Mutating a nanobody against a Schlafen AlbA-2 domain-containing protein

The target is a Schlafen AlbA-2 domain-containing protein from Bacteroidota, possibly just one domain of it. The site consists mainly of strands and neighbouring loops, and the binder is a 119-residue nanobody.

Target sequence: MLDFYLIKDDQITPDSPTELEFIGQLDSKTFKNLKTKGIIENHYEYNSDFRWKSEQIKQICQNNIDHKLQNDTDVKQLFKIIEIIENTNSGIIAFGD

Starting nanobody: QVQLVESGGGLVQAGGTLKLSCAASGSLSSMRYMAWYRQAPGKQRELVASIYSSGTIKYADSVKGRFTISKDNAENTLYLRMNSLKPEDTAVYYCKARSTSDDDVTSYWGQGTQVTVSS

A model of the two together, with the target as the first chain:
């Protein structure tokens, strides 16, 4: 599973998720499908580490709208995670394990 | 950019020992985490051992007590000493480094080194 954590846009990137709030996870199949559907950019890898600031989250949301994927099963899983950070000045960080 | 080069793989009989090396080159100023992963044919890539800049170390349960991760700070080289090797340890072993900046995080991967353990 790829684990996702809440991180504020102005927060300095930590070495590990020890102090971060867990907000959800995706399996490798769902992550791959999201890349194939153009929701997640292809250069992101499942076992890798990456950070999405609030502006990148907005772009992911716009990609969903542009591709008309609001009812897609894989997209719904990602958006369950994204909605946790709605109405905050926050992004998402992933740490591969 | 960071480049990682693994070495030390090979063929060894069960019960044997190997020492893997991962030499890091390029800019390393933000590297705070290094790890060994492995991938057996037909399986997902899995974590073997990791080491943080703090000195915190983690091992997969399947290798705990047999494998030792270490890092040479002066040489920017990560090691994996593998003792009591078993056929199930047969895999391509990959080095990973995590580079962090104030507002971003990136992963770098080596190309892998083959370890084959015969019975």
């Amino acid at each position: 599973m790829l684990d996702f954590y809440l991180i504020k846009d102005d927060q300095i990137t930590p070495d590990s998720p020890t102090e971060l709030e867990f907000i959800g996870q995706l399996d490798s199949k769902t992550f791959k499908n999201l890349k194939t559907k153009g929701i997640i950019e292809n250069h992101y890898e499942y076992n890798s580490d990456f950070r999405w600031k609030s502006e990148q989250i907005k772009q992911i949301c716009q990609n969903n709208i542009d591709h008309k994927l609001q009812n897609d099963t894989d997209v719904k899983q990602l958006f369950k995670i994204i909605e946790i950070i709605e109405n905050t000045n926050s992004g998402i960080i992933a740490f591969g394990d | 950019q960071v480049q990682l080069v693994e070495s030390g793989g090979g063929l060894v009989q069960a019960g044997g020992t190997l020492k893997l090396s991962c030499a890091a080159s390029g800019s390393l100023s933000s590297m705070r985490y290094m790890a060994w992963y492995r991938q057996a044919p037909g399986k997902q890539r899995e974590l073997v051992a990791s080491i943080y800049s703090s000195g915190t170390i983690k091992y997969a349960d399947s290798v705990k007590g047999r494998f030792t991760i270490s890092k040479d700070n002066a040489e920017n080289t990560l090691y994996l000493r593998m003792n009591s090797l078993k056929p199930e340890d047969t895999a391509v072993y990959y080095c990973k480094a995590r580079s962090t900046s104030d507002d971003d995080v990136t992963s770098y991967w080596g190309q892998g080194t083959q370890v084959t353990v015969s019975s």

Every structure and binding verdict here comes from prediction, not measurement. Numbering is sequential along each chain, not an antibody scheme. Each candidate mutates the current lead, initially the starting nanobody, and is compared with it. Mutations carry forward only where stated.

1. Arginine 32 to histidine in CDR1 comes with arginine 98 to histidine in CDR3. Arg32 forms a salt bridge with target Asp15, while Arg98 pairs with target Asp49, rests against Phe95 and hydrogen-bonds to the Asp15 backbone. The predicted binding call is a large loss. No reliable docking emerges, plausibly because shorter, mostly neutral histidines cannot sustain the salt bridges.

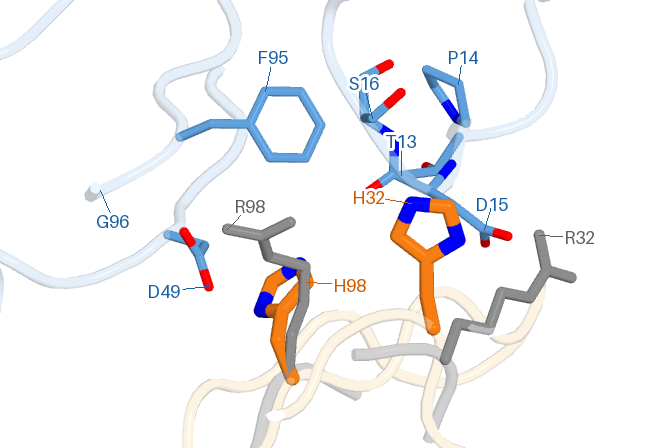
Arginines 32 and 98 to histidine, overlaid on the earlier pose near target Asp15, Asp49 and Phe95, with old side chains gray, new ones orange and target residues blue. The close-ups each come from a single predicted structure, whose polar contacts are dashed; the description keeps to bonds found in a majority of the models.

2. Lysine 96 to asparagine changes a CDR3 residue that salt-bridges to target Asp49 and hydrogen-bonds to the Asn47 backbone. The variant's predicted affinity decreases sharply, and its placement is uncertain. As this is a single mutation, lysine's charge and reach probably matter here.

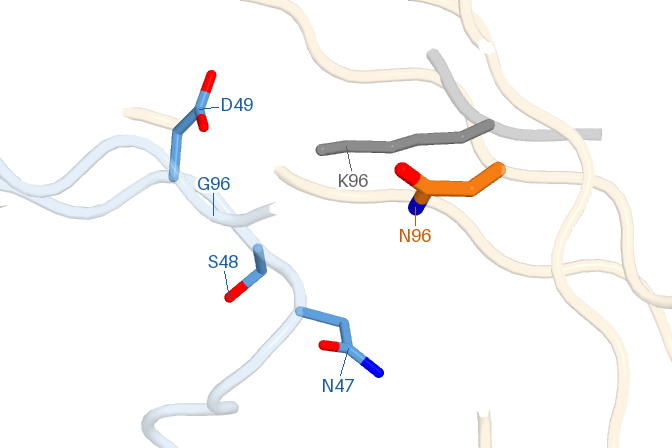
Lysine 96 to asparagine, near target Asn47 and Asp49.

3. Aspartate 102 to tyrosine alters a CDR3 residue whose backbone hydrogen-bonds to target Thr13 and Arg51. Following the mutation, the modelled complex shows essentially unchanged binding, so the current lead stays. Tyr102 keeps the Thr13 bonds, loses the Arg51 bond and leans on target Ile12, while binder Thr100 gains a hydrogen bond to target Asp15. A position working through its backbone may have some side-chain freedom.

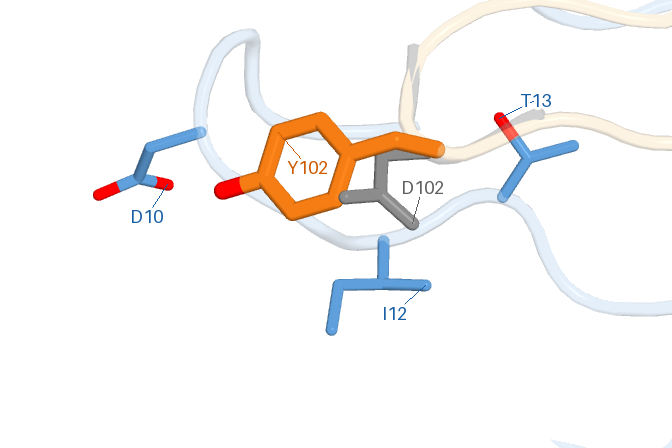
Aspartate 102 to tyrosine, beside target Ile12 and Thr13.

4. Tyrosine 52 to aspartate in CDR2 accompanies serine 107 to lysine in CDR3. Tyr52 grazes target Asp15 and Ser16, while Ser107 sits against target Ser48 and hydrogen-bonds to Asp49's backbone and side chain. The change badly hurts predicted binding. No convincing complex forms. Lysine may be too long, and the aspartate may repel Asp15, but these effects cannot be separated.

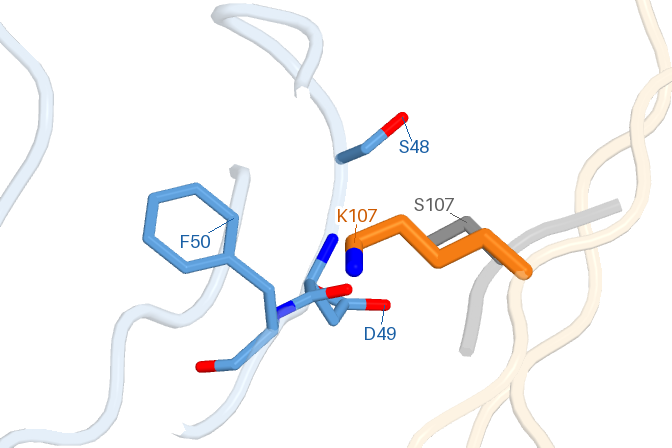
Serine 107 to lysine, overlaid on the earlier pose near target Ser48 and Asp49.

5. Serine 53 to tyrosine is paired with valine 105 to methionine. Ser53 in CDR2 has no lasting target contact, whereas Val105 in CDR3 nestles against target Asp49, Phe50, Arg51 and Ile93. The computed binding call is a large loss, with no dependable pose. Methionine may overfill the valine's space, although the tyrosine could contribute.

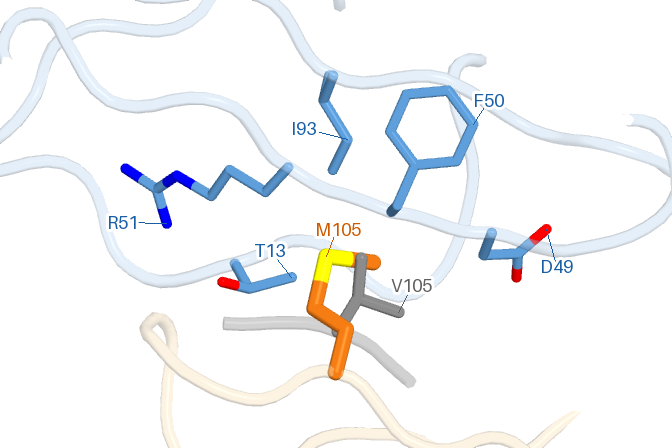
Valine 105 to methionine, among target Asp49, Phe50, Arg51 and Ile93.

6. Threonine 100 to valine changes a CDR3 residue lying against target Thr13. The variant's predicted affinity increases, and it becomes the current lead. Val100 touches the same residue. Swapping a hydroxyl for a methyl preserves the branched shape and may make this side chain easier to bury.

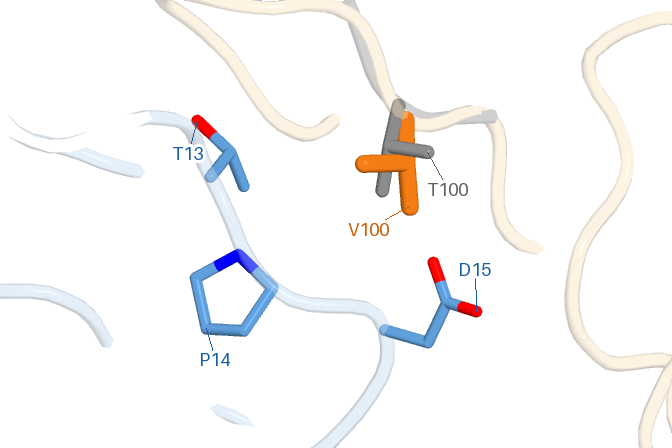
Threonine 100 to valine, beside target Thr13, Pro14 and Asp15.

7. Methionine 31 to leucine comes with serine 101 to threonine. Met31 in CDR1 makes no consistent target contact, and Ser101 in CDR3 hydrogen-bonds through its backbone to target Thr13. Following these mutations, the modelled complex shows improved binding, and both carry forward. The contacts stay the same, so they neither explain the gain nor assign it to one mutation.

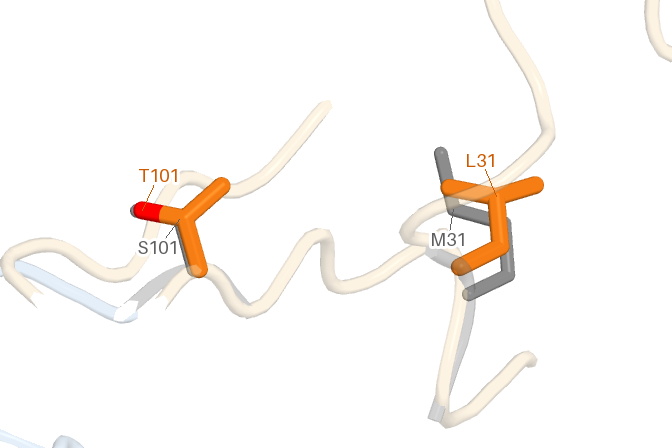
Methionine 31 to leucine and serine 101 to threonine, with no target residue close enough to draw.

8. Valine 100 to tyrosine replaces the side chain resting on target Thr13. The change hurts predicted binding. Tyr100 spreads across target Thr13, Pro14 and Asp15 and hydrogen-bonds to the Asp15 backbone. However, binder Arg98 loses its bond to that backbone, and binder Arg32 stops packing against Asp15. The ring seems to displace contacts worth more than those it adds.

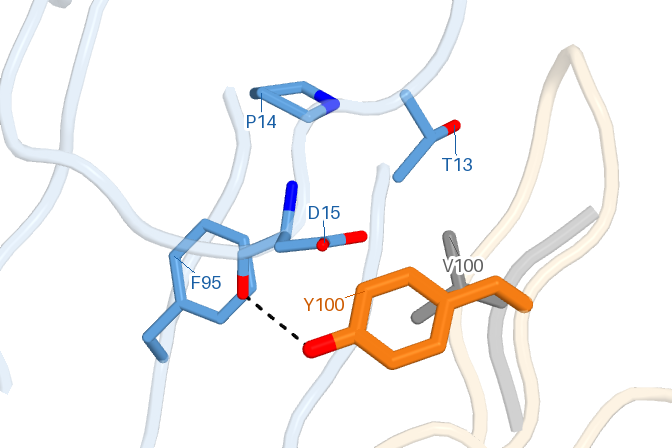
Valine 100 to tyrosine, near target Thr13, Pro14 and Asp15.

9. Tyrosine 33 to arginine in CDR1 accompanies serine 54 to aspartate in CDR2. Tyr33 brushes target Asp97, and Ser54 has no stable partner. The predicted binding call is a gain, and both join the current lead. Arg33 lightly touches target Gly96 and Asp97, while Asp54 remains unengaged. Binder Arg45 gains a backbone hydrogen bond to target Asn47, though binder Tyr52 and Asp103 lose packing against target Ser16 and Lys53, respectively. Positive charge near Asp97 may help, but neither mutation is tested alone.

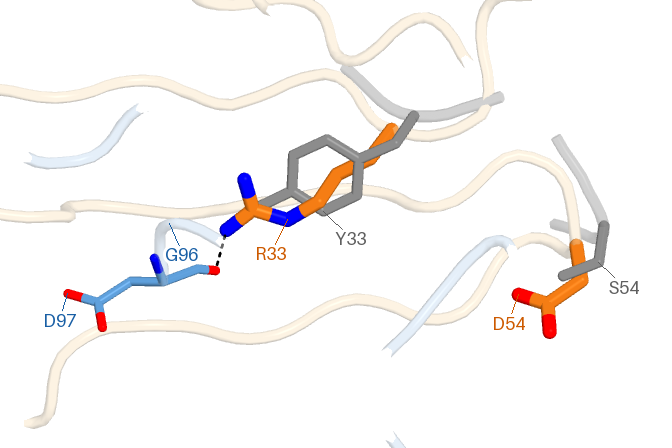
Tyrosine 33 to arginine and serine 54 to aspartate, with target Gly96 and Asp97.

10. Arginine 32 to glutamate is combined with aspartate 102 to phenylalanine. Arg32 pairs with target Asp15, and Asp102 now touches target Ile12 besides making its backbone bonds. The variant's predicted affinity decreases greatly. Glu32 puts negative charge beside Asp15, and Phe102 holds target Thr13 but loses Ile12 and Arg51. Framework contacts with target Asn47 and Asp97 also disappear. Repulsion is the likelier cause, since an aromatic residue at 102 is tolerated in candidate 3.

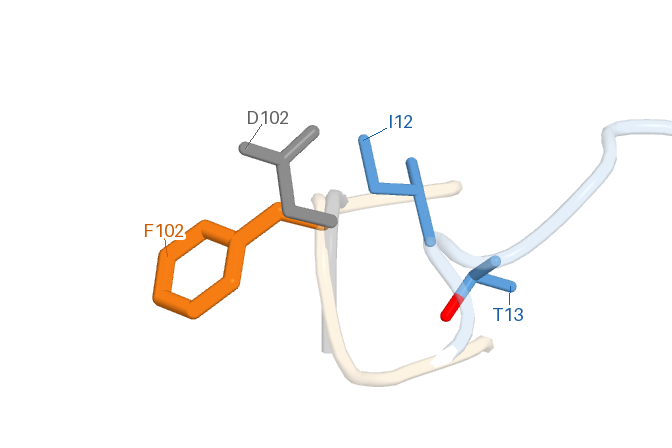
Aspartate 102 to phenylalanine, beside target Ile12 and Thr13.

11. Threonine 101 to tyrosine comes with valine 105 to isoleucine. The Thr101 backbone bonds to target Thr13, and Val105 contacts target Asp49, Phe50 and Ile93. Following these mutations, the complex shows severely impaired predicted binding and no trustworthy arrangement. Even one extra carbon may crowd position 105, or the tyrosine may disturb the loop.

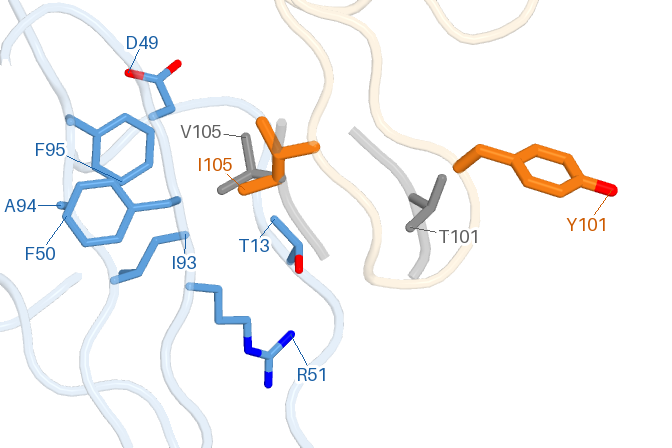
Threonine 101 to tyrosine and valine 105 to isoleucine, near target Thr13, Phe50 and Ile93.

12. Arginine 33 to lysine accompanies arginine 98 to tyrosine. Arg33 skims target Gly96 and Asp97, while Arg98 engages target Asp49, Phe95 and the backbones of Asp15 and Gly96. The change strongly hurts predicted binding, leaving the pose unresolved. Lysine preserves the charge at 33, so losing Arg98's salt bridge and hydrogen bonds is the more plausible cause.

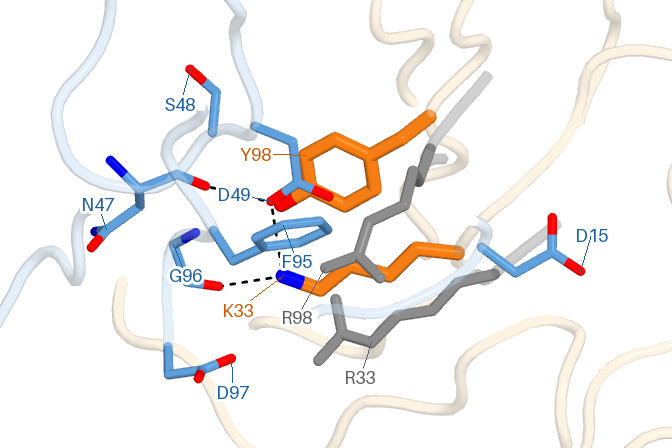
Arginine 33 to lysine and arginine 98 to tyrosine, near target Asp49, Phe95 and Asp97.

13. Serine 107 to aspartate replaces the hydroxyl that bonds to target Asp49. The predicted binding call is a large loss. The nanobody finds no clear placement, probably because a larger, negatively charged group would sit against another carboxylate.

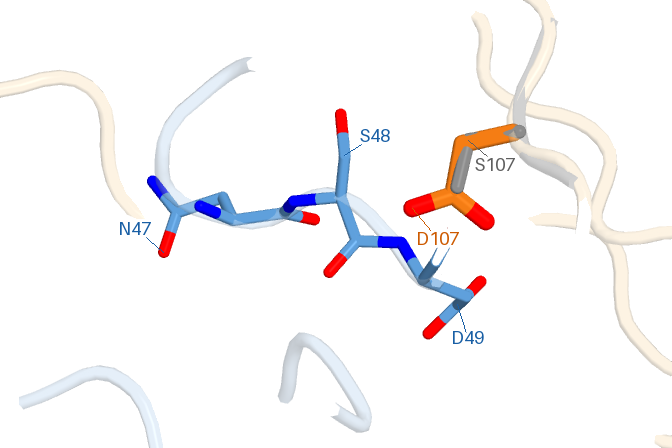
Serine 107 to aspartate, overlaid on the earlier pose near target Ser48 and Asp49.

14. Arginine 33 to tyrosine, a reversion, comes with serine 99 to lysine in CDR3. Arg33 lies at the edge of target Gly96 and Asp97, and Ser99 has no persistent contact. The variant's expected affinity decreases. Tyr33 grazes Asp97, Lys99 finds no partner, and binder Arg45 and Leu47 lose their respective contacts with target Asn47 and Asp97. This fits a benefit from Arg33, although Lys99 could also be responsible.

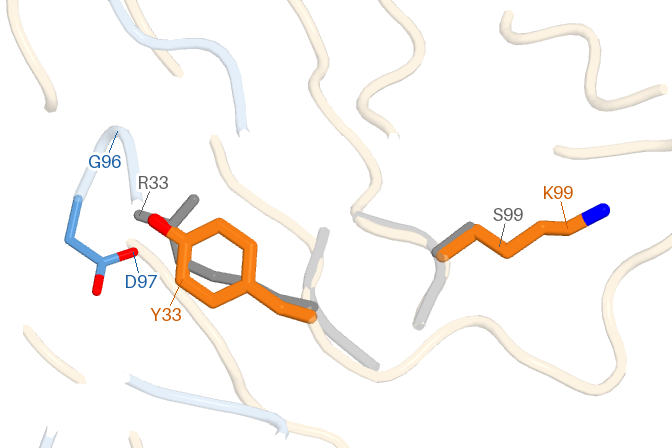
Arginine 33 to tyrosine and serine 99 to lysine, with target Gly96 and Asp97.

15. Valine 105 to threonine is paired with serine 107 to threonine. Both original residues contact target Asp49, with Val105 also against Phe50 and Ile93, and Ser107 against Ser48. Following these mutations, the complex shows much weaker predicted binding and no settled geometry. Threonine may be too polar at 105, too bulky at 107, or both.

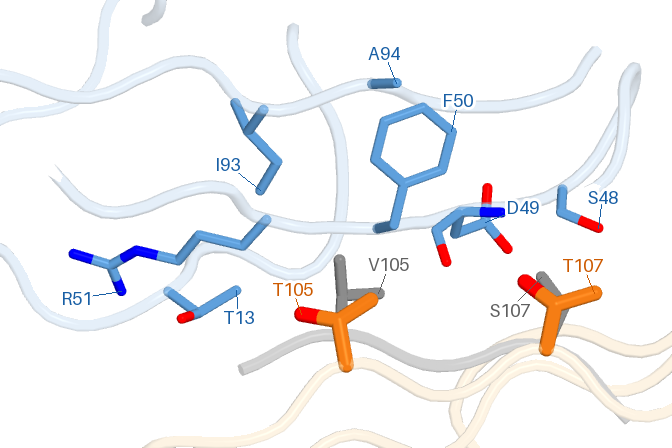
Valine 105 and serine 107 to threonine, overlaid on the earlier pose near target Asp49, Phe50 and Ile93.

16. Serine 107 to glutamine lengthens the side chain beside target Ser48 and Asp49. The change hurts predicted binding severely, and no credible pose results. Glutamine can hydrogen-bond, but its amide probably reaches too far to replace serine's hydroxyl.

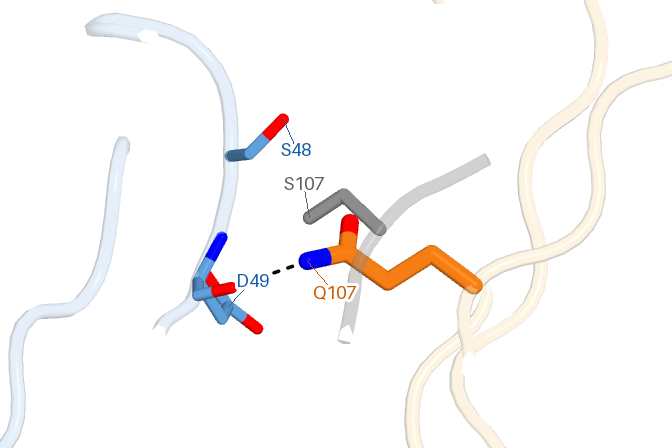
Serine 107 to glutamine, beside target Ser48 and Asp49.

17. Serine 107 to isoleucine changes the same hydrogen-bonding partner of target Asp49. The computed binding call is a large loss, and the docking is uncertain. Isoleucine adds bulk and has no hydroxyl, which likely suits this polar spot poorly.

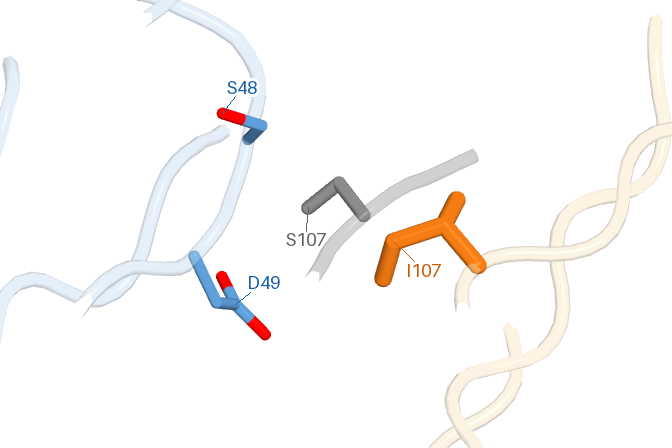
Serine 107 to isoleucine, beside target Ser48 and Asp49.

18. Aspartate 102 to proline accompanies serine 107 to threonine. Asp102 contacts target Ile12, Thr13 and Arg51, and Ser107 contacts target Ser48 and Asp49. The variant's predicted affinity decreases steeply. Yet Thr107 keeps serine's contacts, and Pro102 keeps the backbone bonds while losing Ile12. The contacts hardly explain so large a drop; strain from either mutation is possible.

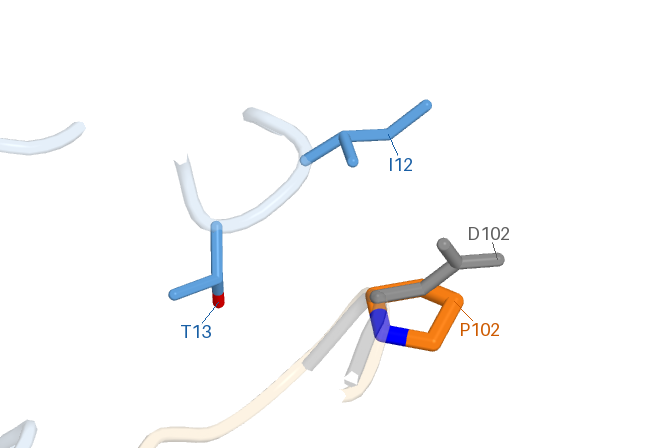
Aspartate 102 to proline, beside target Ile12 and Thr13.

19. Arginine 32 to tyrosine and serine 107 to aspartate replace partners of target Asp15 and Asp49, respectively. Following these mutations, the complex shows greatly impaired predicted binding and cannot be modelled reliably. Asp107 alone does this in candidate 13, so the effect of Tyr32 is unknown.

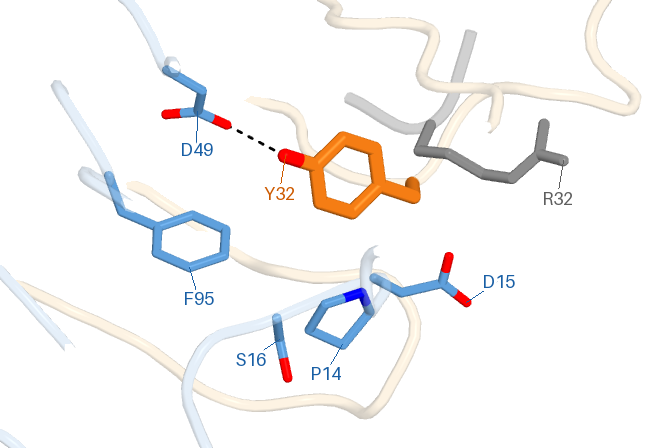
Arginine 32 to tyrosine, near target Pro14, Asp15 and Ser16.

The best design overall is candidate 9, with a confidently modelled interface and far better predicted binding than the start. It carries methionine 31 to leucine, tyrosine 33 to arginine, serine 54 to aspartate, threonine 100 to valine and serine 101 to threonine.

Final nanobody: QVQLVESGGGLVQAGGTLKLSCAASGSLSSLRRMAWYRQAPGKQRELVASIYSDGTIKYADSVKGRFTISKDNAENTLYLRMNSLKPEDTAVYYCKARSVTDDDVTSYWGQGTQVTVSS

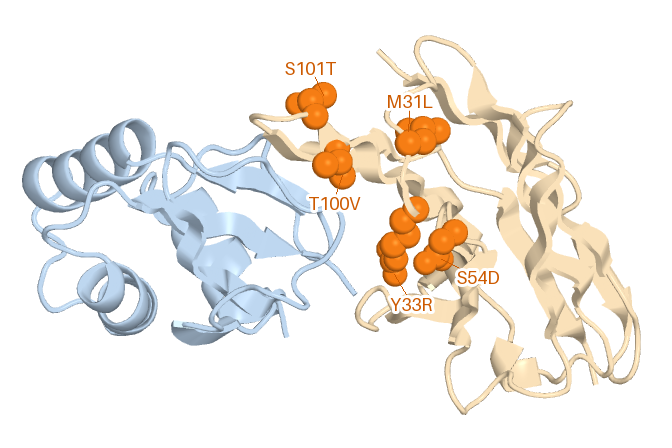
The final complex, with the target pale blue, the binder pale orange and side chains differing from the start as orange spheres.

The predictions favor long, positively charged binder side chains facing the target's aspartates: Lys96 and Arg98 at Asp49, Arg32 at Asp15, and possibly Arg33 near Asp97. They also favor compact CDR3 residues, with valine at 100 against target Thr13 and serine at 107 bonding to target Asp49. Valine at 105 appears to suit target Phe50 and Ile93, though it is never mutated alone.

The binder backbone at 101, 102 and 104 holds target Thr13, and binder Asp103 pairs with target Lys53. Framework residues Tyr37, Arg45 and Trp109 meet target Asn47, but their preferences are untested.

The predictions argue against removing or reversing the positive charges, enlarging positions 105 or 107, or placing a bulky ring at 100, where extra contacts appear to come at the expense of existing ones.